# Tuning a minibinder against a cryptophyte glycolipid transfer protein domain

Target, a glycolipid transfer protein domain-containing protein from Cryptophyceae: MSAAFFPPVTEAWKKAQVKDGDVPCTAFLEAAEAFIPLFDRLGTVFSPVKSDVGGNVTKLKAAHAKNPTASLNKLILDEVAAGKTKDKTSASIALLWFKRAMQFIFSMLKKVSAGEDANKAAKSAYDETLSHYHGFLVKKSFQVALMAAPGSDSMLKALGNDKDQTMREMQEWVSAASPILDFIHEFLDKNNLDDKSKV

Starting minibinder, 86 residues: MIFIDFFKELIDNMSREEFEKEFLKQLNLLEKEIEKYKKKKKKSSDSKILKRLKKKLANLRLFVFILFFFFIQYLKKNRRFNRFFR

Predicted structure:
Amino acid sequence: MSAAFFPPVTEAWKKAQVKDGDVPCTAFLEAAEAFIPLFDRLGTVFSPVKSDVGGNVTKLKAAHAKNPTASLNKLILDEVAAGKTKDKTSASIALLWFKRAMQFIFSMLKKVSAGEDANKAAKSAYDETLSHYHGFLVKKSFQVALMAAPGSDSMLKALGNDKDQTMREMQEWVSAASPILDFIHEFLDKNNLDDKSKV
Amino acid sequence: MIFIDFFKELIDNMSREEFEKEFLKQLNLLEKEIEKYKKKKKKSSDSKILKRLKKKLANLRLFVFILFFFFIQYLKKNRRFNRFFR
Repeated sequence: MSAAFFPPVTEAWKKAQVKDGDVPCTAFLEAAEAFIPLFDRLGTVFSPVKSDVGGNVTKLKAAHAKNPTASLNKLILDEVAAGKTKDKTSASIALLWFKRAMQFIFSMLKKVSAGEDANKAAKSAYDETLSHYHGFLVKKSFQVALMAAPGSDSMLKALGNDKDQTMREMQEWVSAASPILDFIHEFLDKNNLDDKSKV
Repeated sequence: MIFIDFFKELIDNMSREEFEKEFLKQLNLLEKEIEKYKKKKKKSSDSKILKRLKKKLANLRLFVFILFFFFIQYLKKNRRFNRFFR
């Protein structure tokens, strides 16, 4: 039996809600950091995913530290104005790949919270999100890795004491995260930052 | 030789095309093994057999992690591939 994962994470994501067309950056980074331990609950096969998502959050934190009062939007727009959105350490690239990883996880958890089997949910979530940005070898590697992901019972037991309560808590996170992820997606697209190139 | 040491030697001693071909071969073999034991687990109701099958599947999942770890190291060394989320 595990401590409930989602309730404190959901509260962090509620504090990061879009206000007047802006994402409050401090609250957003706190919400992102609060979510990362999900990958520990899901098992060691997710350690590379945790490392990748965490690395992008670290890059965003470094950019925010240089302008601590800026919204997330302003951090990105300043990079656009400076012509620095494609630098290796850019906040723009870090946000794009953070958002894409979160869209994959969001899709998977939304399906699981609706009762879909976790293995099928992970496969279909990958196919509709990240797979579009992966070349053949990366895609095959990811598909094989997903075969090692936990089933629904194992996942829910890792996230809380009661399966039905855990599913409701997961649904609450899905509701809190949806508008933030949609906003970031549209924001990146509007600013021509959603590079569709495959890796 | 340990599985880890085997892939370190491959990364150091193969062309890009040779490594990717061998890596894909290993992925396909691992995929088939996981499917095989998942199918056996679905068919079994004996608790002792299920425990042994779950242990075998756990070992295969560890091999998935190791293989993926070396893939990430290969991408970093060549700087031509991002991590699977980048």

The site is mostly helical. The binder's second and third helices lie against target residues Phe136 to Ala148 and Pro48, while its C-terminal tail reaches target Val49, Asp52, Trp97 and Phe142.

Every structure and outcome here is predicted, and none is measured. Each design builds on the best design so far, and its mutations carry forward only if it does better.

## 1. p.Ile66Val

The mutation p.Ile66Val appears inconsequential for predicted binding. Neither side chain at this third-helix position keeps in contact with the target, which probably explains why losing a methyl group goes unnoticed.

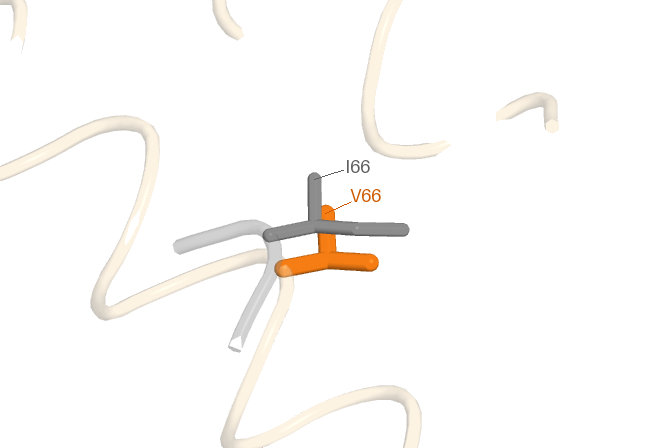
Binder p.Ile66Val, old side chain gray and new orange, with no target residue (blue in later close-ups) near enough to draw. Each close-up shows one of several predicted models, with close polar atoms joined by dashes; the discussion ignores those that don't recur across predictions.

## 2. p.Glu20Tyr, p.Phe68Val, p.Phe85Tyr

With p.Glu20Tyr, p.Phe68Val and p.Phe85Tyr, this is likely a far poorer binder than the starting design. Binder Glu20 originally rests on target Leu137, Phe68 on target Pro48 and Ser141, and Phe85 on target Val49, Asp52 and Phe142. The variant has no reliable placement. Shrinking Phe68 may leave a gap between the helices, but the mutations cannot be separated.

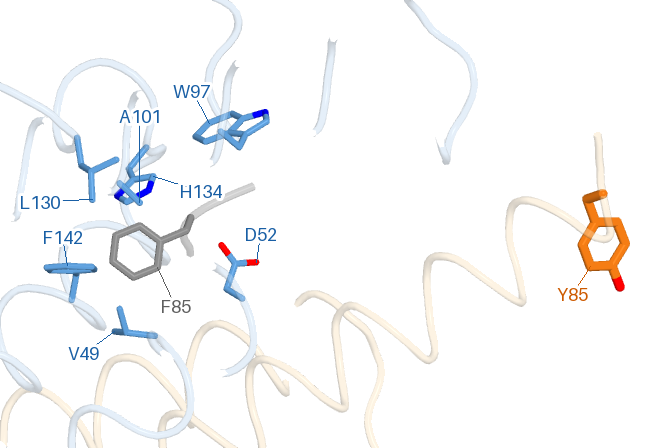
Binder p.Phe85Tyr near target Val49, Asp52, Trp97 and Phe142.

## 3. p.Phe85Ser

When you put p.Phe85Ser into the binder, predicted affinity holds. The tail gives up ring contacts with target Val49 and Phe142, while serine stays against target Asp52 and makes a backbone hydrogen bond to it. That bond may offset the lost packing.

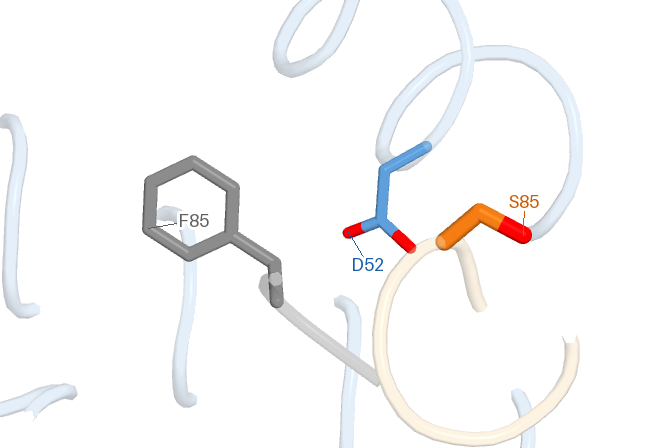
Binder p.Phe85Ser beside target Asp52.

## 4. p.Asn28Ser, p.Phe68Asn, p.Phe71Leu

Together, p.Asn28Ser, p.Phe68Asn and p.Phe71Leu appear detrimental to predicted binding. Binder Asn28 had hydrogen-bonded to target Lys140, while the two third-helix rings covered target Pro48, Leu137, Val138 and Ser141. The new contacts are uncertain, but each replacement is smaller and may fall short of its partners.

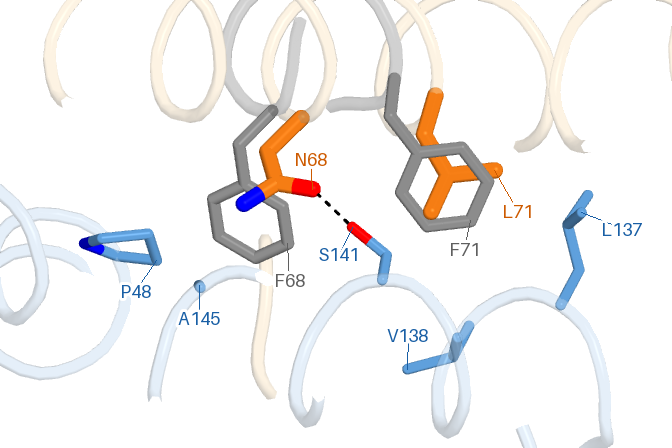
Binder p.Phe68Asn and p.Phe71Leu near target Pro48, Leu137, Val138 and Ser141.

## 5. p.Glu31His, p.Ile34Val, p.Arg86Met

Carrying p.Glu31His, p.Ile34Val and p.Arg86Met, the design is likely a much poorer binder than the best design so far. Binder Glu31 and Ile34 had both touched target Met147, and Arg86 lay on target Trp97. No clear binding arrangement emerges. One plausible cost is the salt bridge from Glu31 to target Lys140, which histidine cannot supply.

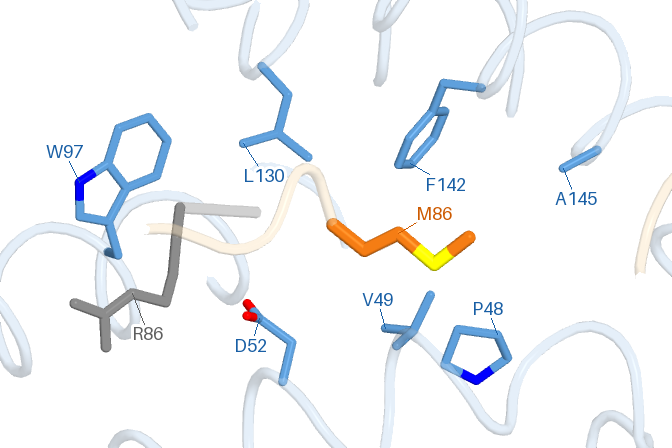
Binder p.Arg86Met near target Val49, Asp52, Trp97 and Phe142.

## 6. p.Phe23Ala, p.Glu31Gln, p.Phe65Tyr

When you introduce p.Phe23Ala, p.Glu31Gln and p.Phe65Tyr, predicted affinity falls sharply. Alanine removes the binder ring that met target Leu137, glutamine removes the charge facing target Lys140, and tyrosine adds a hydroxyl to the ring beside target Pro48. With the complex poorly defined, any of them could be responsible.

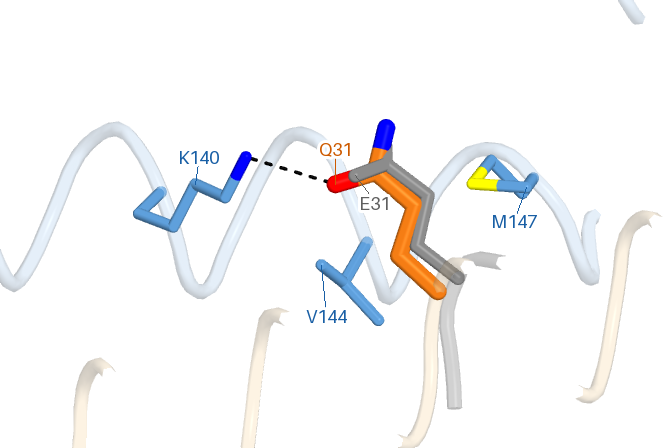
Binder p.Glu31Gln near target Lys140, Val144 and Met147.

## 7. p.Leu27Gln, p.Phe65Leu, p.Phe85Leu

The set p.Leu27Gln, p.Phe65Leu and p.Phe85Leu appears strongly detrimental to predicted binding, and no dependable docking remains. Binder Leu27 had nestled against target Lys140, Ser141 and Val144, where a polar amide may be costly to bury. The rings at binder positions 65 and 85 also go, although design 3 suggests the latter is dispensable.

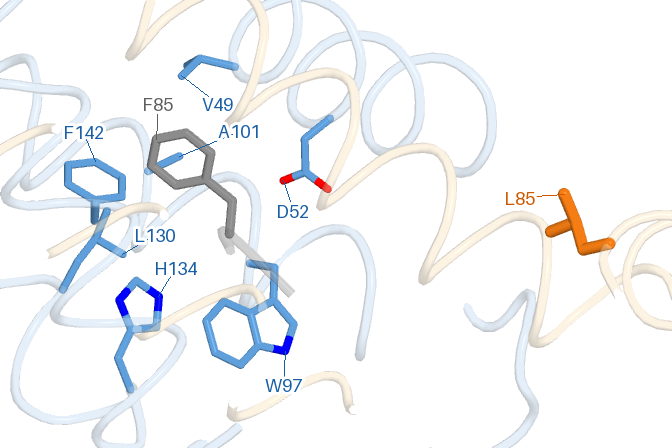
Binder p.Phe85Leu near target Val49, Trp97, Leu130 and Phe142.

## 8. p.Phe71Tyr, p.Arg83Thr, p.Phe85Tyr

With p.Phe71Tyr, p.Arg83Thr and p.Phe85Tyr, the binder is likely on par with the best design so far. Binder Tyr71 keeps target Leu137 and Val138 but loses Ser141. In the tail, Arg83 had only grazed target Val199, and neither Thr83 nor Tyr85 holds a lasting contact. Binder Val64 also leaves target Ala148. The contacts do not explain why these losses cost so little.

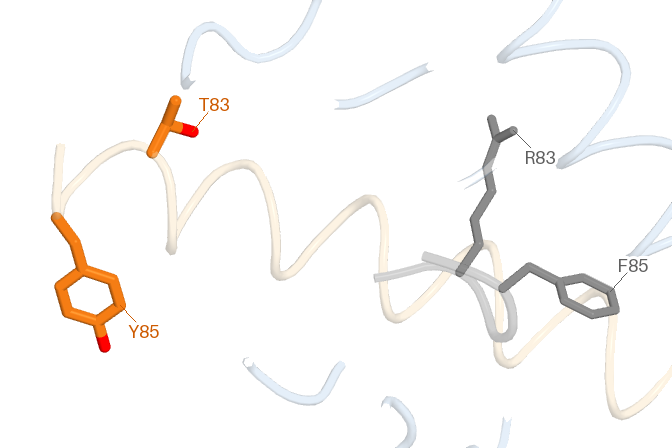
Binder p.Phe85Tyr and p.Arg83Thr, with no target residue near enough to draw.

## 9. p.Phe23Thr, p.Phe71Tyr, p.Phe85Ser

When you put p.Phe23Thr, p.Phe71Tyr and p.Phe85Ser into the binder, predicted affinity drops steeply, and its position on the target becomes uncertain. The last two mutations are tolerated in designs 8 and 3, so suspicion falls on removing binder Phe23 from target Leu137. Design 6 fits that reading, though neither isolates it.

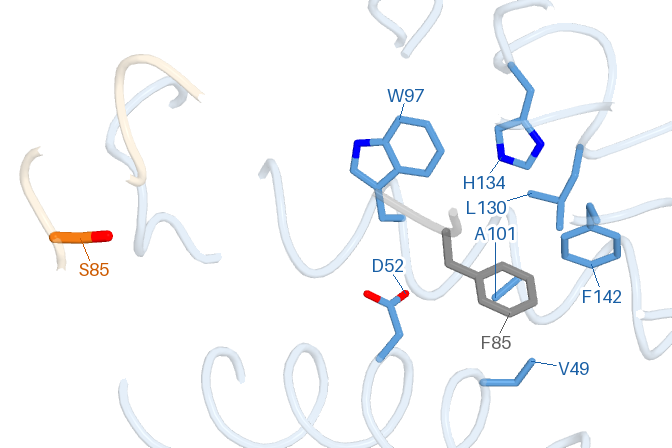
Binder p.Phe85Ser near target Val49, Asp52, Trp97 and Phe142.

## 10. p.Leu27Met

On its own, p.Leu27Met appears detrimental to predicted binding, and the model cannot place the variant securely. Methionine is hydrophobic too, but unbranched and more flexible. Taken with design 7, this suggests that leucine's shape matters against target Lys140, Ser141 and Val144.

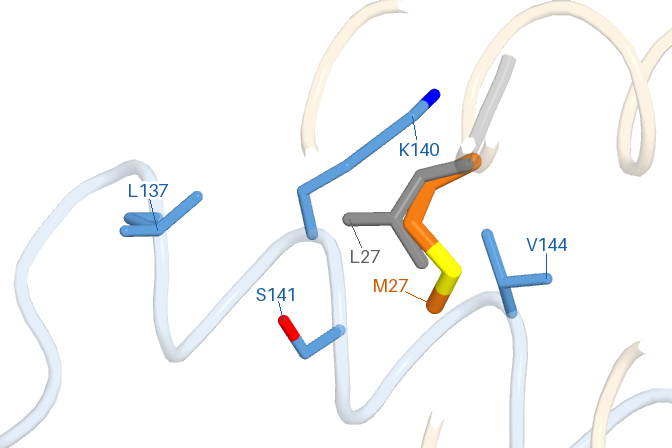
Binder p.Leu27Met near target Leu137, Lys140, Ser141 and Val144.

## 11. p.Phe84Met

With p.Phe84Met, the binder is likely level with the best design so far. This tail position exchanges a backbone hydrogen bond to target His134 for packing against target Trp97, apparently an even trade.

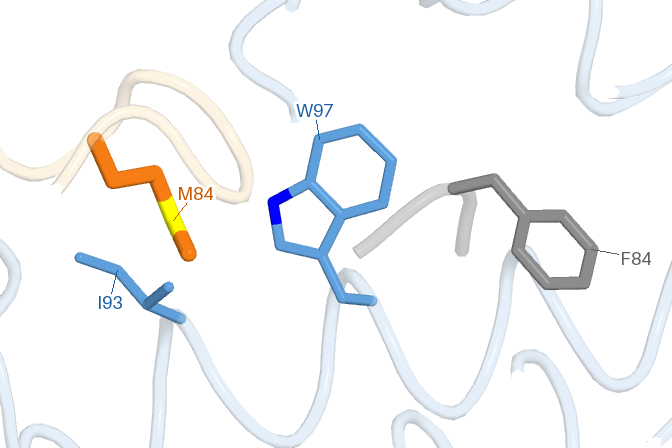
Binder p.Phe84Met beside target Ile93 and Trp97.

## 12. p.Arg61Met

When you put p.Arg61Met into the third helix, predicted affinity holds. Methionine meets target Ala148 as arginine did, suggesting that this contact needs no charge. The binder shifts, and its Val64 loses touch with Ala148. The starting sequence remains the best design so far.

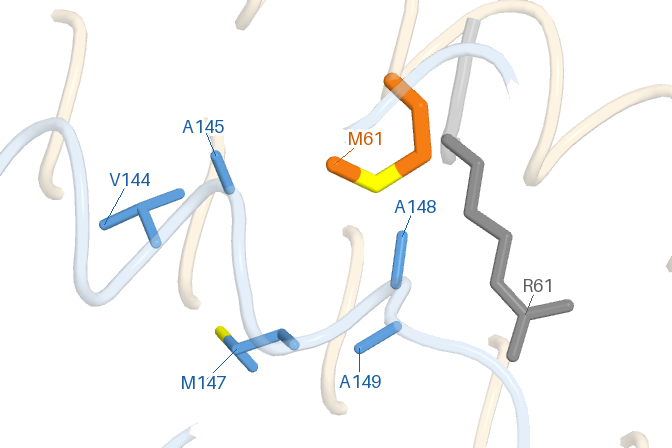
Binder p.Arg61Met near target Val144, Met147 and Ala148.

## 13. p.Arg61Lys, p.Arg83Phe, p.Arg86Asn

The combination p.Arg61Lys, p.Arg83Phe and p.Arg86Asn appears strongly beneficial to predicted binding. Binder Lys61 preserves the contact with target Ala148. Where Arg83 skimmed target Val199, Phe83 settles among target Val49, Asp52, Ala101, Leu130 and Phe142, a largely nonpolar pocket that suits a ring. Binder Arg86 had touched target Trp97 but sat near the like-charged Lys59, whereas neutral Asn86 just brushes target Asn56.

Both pocket filling and reduced repulsion may help, though their shares are unknown. All three mutations carry forward.

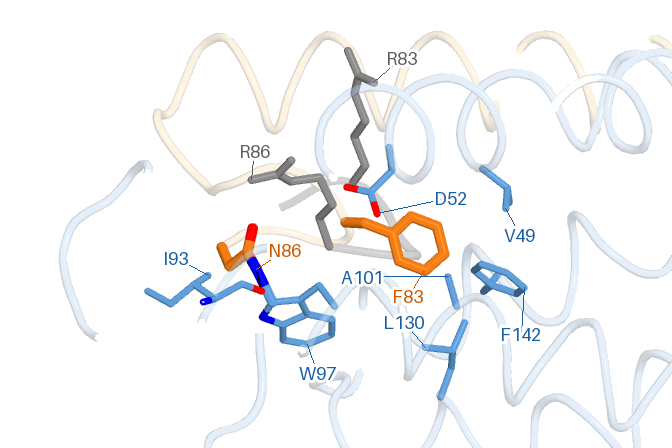
Binder p.Arg86Asn and p.Arg83Phe near target Val49, Asp52, Trp97, Leu130 and Phe142.

## 14. p.Phe69Gln

With p.Phe69Gln added, the binder is likely on par with design 13. The third-helix phenylalanine had no stable partner, and glutamine only skims target Ser47 and Pro48. Binder Phe83 also picks up target Val199. These additions seem too marginal to matter, and the mutation is not kept.

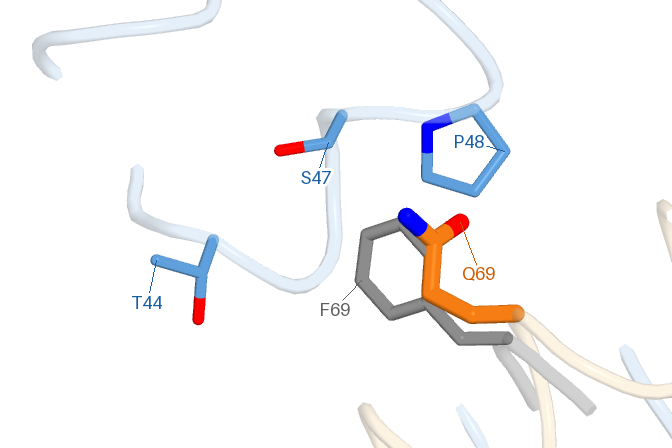
Binder p.Phe69Gln near target Thr44, Ser47 and Pro48.

## 15. p.Phe69Gln, p.Ile72Tyr, p.Phe81Gln

When you put p.Phe69Gln, p.Ile72Tyr and p.Phe81Gln into design 13, predicted affinity rises. Binder Ile72 touched target Pro48, and the longer tyrosine extends that contact to target Ser51. Binder Gln69 again grazes target Ser47 and Pro48, while tail position 81 stays clear of the target.

Since p.Phe69Gln alone changes little, the tyrosine's reach is a plausible cause, though p.Phe81Gln may contribute. This becomes the best design so far.

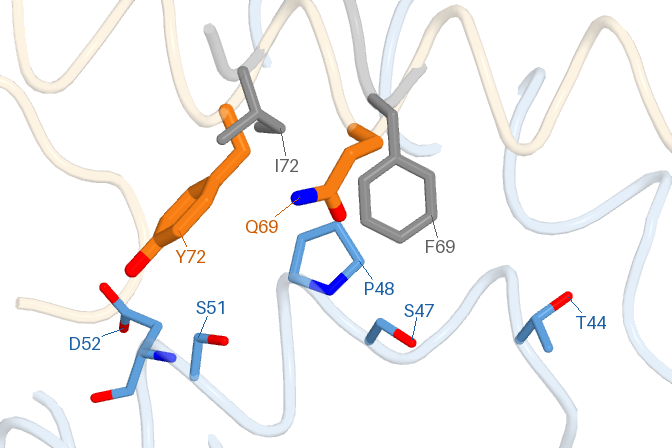
Binder p.Ile72Tyr and p.Phe69Gln near target Ser47, Pro48, Ser51 and Asp52.

## 16. p.Phe65Thr

The mutation p.Phe65Thr appears beneficial to predicted binding. In design 15, binder Phe65 lies on target Thr44, while threonine touches both Thr44 and Val45. Binder Gln69 gains a hydrogen bond to target Ser47, although binder Phe84 loses its packing on target His134, and Phe85 its backbone bond to target Asp52.

A compact side chain may let the helices fit together better. The tyrosine and leucine tried here earlier are bulkier, but came with other mutations. Threonine is kept.

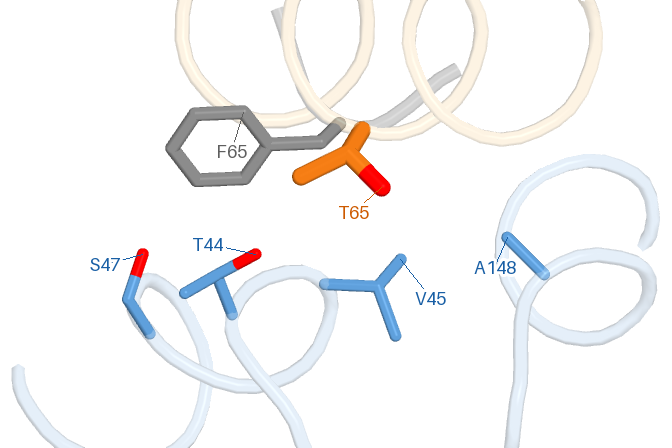
Binder p.Phe65Thr near target Thr44, Val45, Ser47 and Ala148.

## What this target favors

Design 16 is the best overall, with a confidently modelled interface and far better predicted binding than the start. It carries p.Arg61Lys, p.Phe65Thr, p.Phe69Gln, p.Ile72Tyr, p.Phe81Gln, p.Arg83Phe and p.Arg86Asn.

Final sequence: MIFIDFFKELIDNMSREEFEKEFLKQLNLLEKEIEKYKKKKKKSSDSKILKRLKKKLANLKLFVTILFQFFYQYLKKNRRQNFFFN

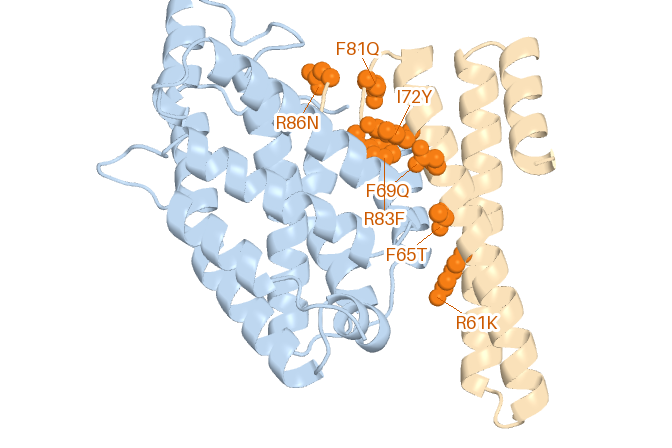
The final complex, with the target pale blue, the binder pale orange and side chains that differ from the start as orange spheres.

On the binder's second helix, the predictions favor leucine at 27 against target Val144, with Asn28 and acidic Glu31 engaging target Lys140. On the third, they favor rings at 68 and 71 over target Pro48 and Leu137 to Ser141, and Val64 against target Val144, Ala145 and Ala148. Compact Thr65, hydrogen-bonding Gln69 and long, aromatic Tyr72 line the target helix from Thr44 to Asp52.

In the tail, they favor a ring in the target pocket around Val49, Ala101, Leu130 and Phe142. Its source varies: binder Phe83 fills the pocket in design 13, but Phe84 does in the final model, where Phe83 touches target Pro48 and Phe142 and both make backbone hydrogen bonds to target Asp52.

The predictions argue against replacing binder Leu27 with methionine. More tentatively, because the evidence comes from combined mutations, they argue against shrinking Phe23 or Phe68, neutralizing Glu31, or keeping arginines at binder positions 83 and 86.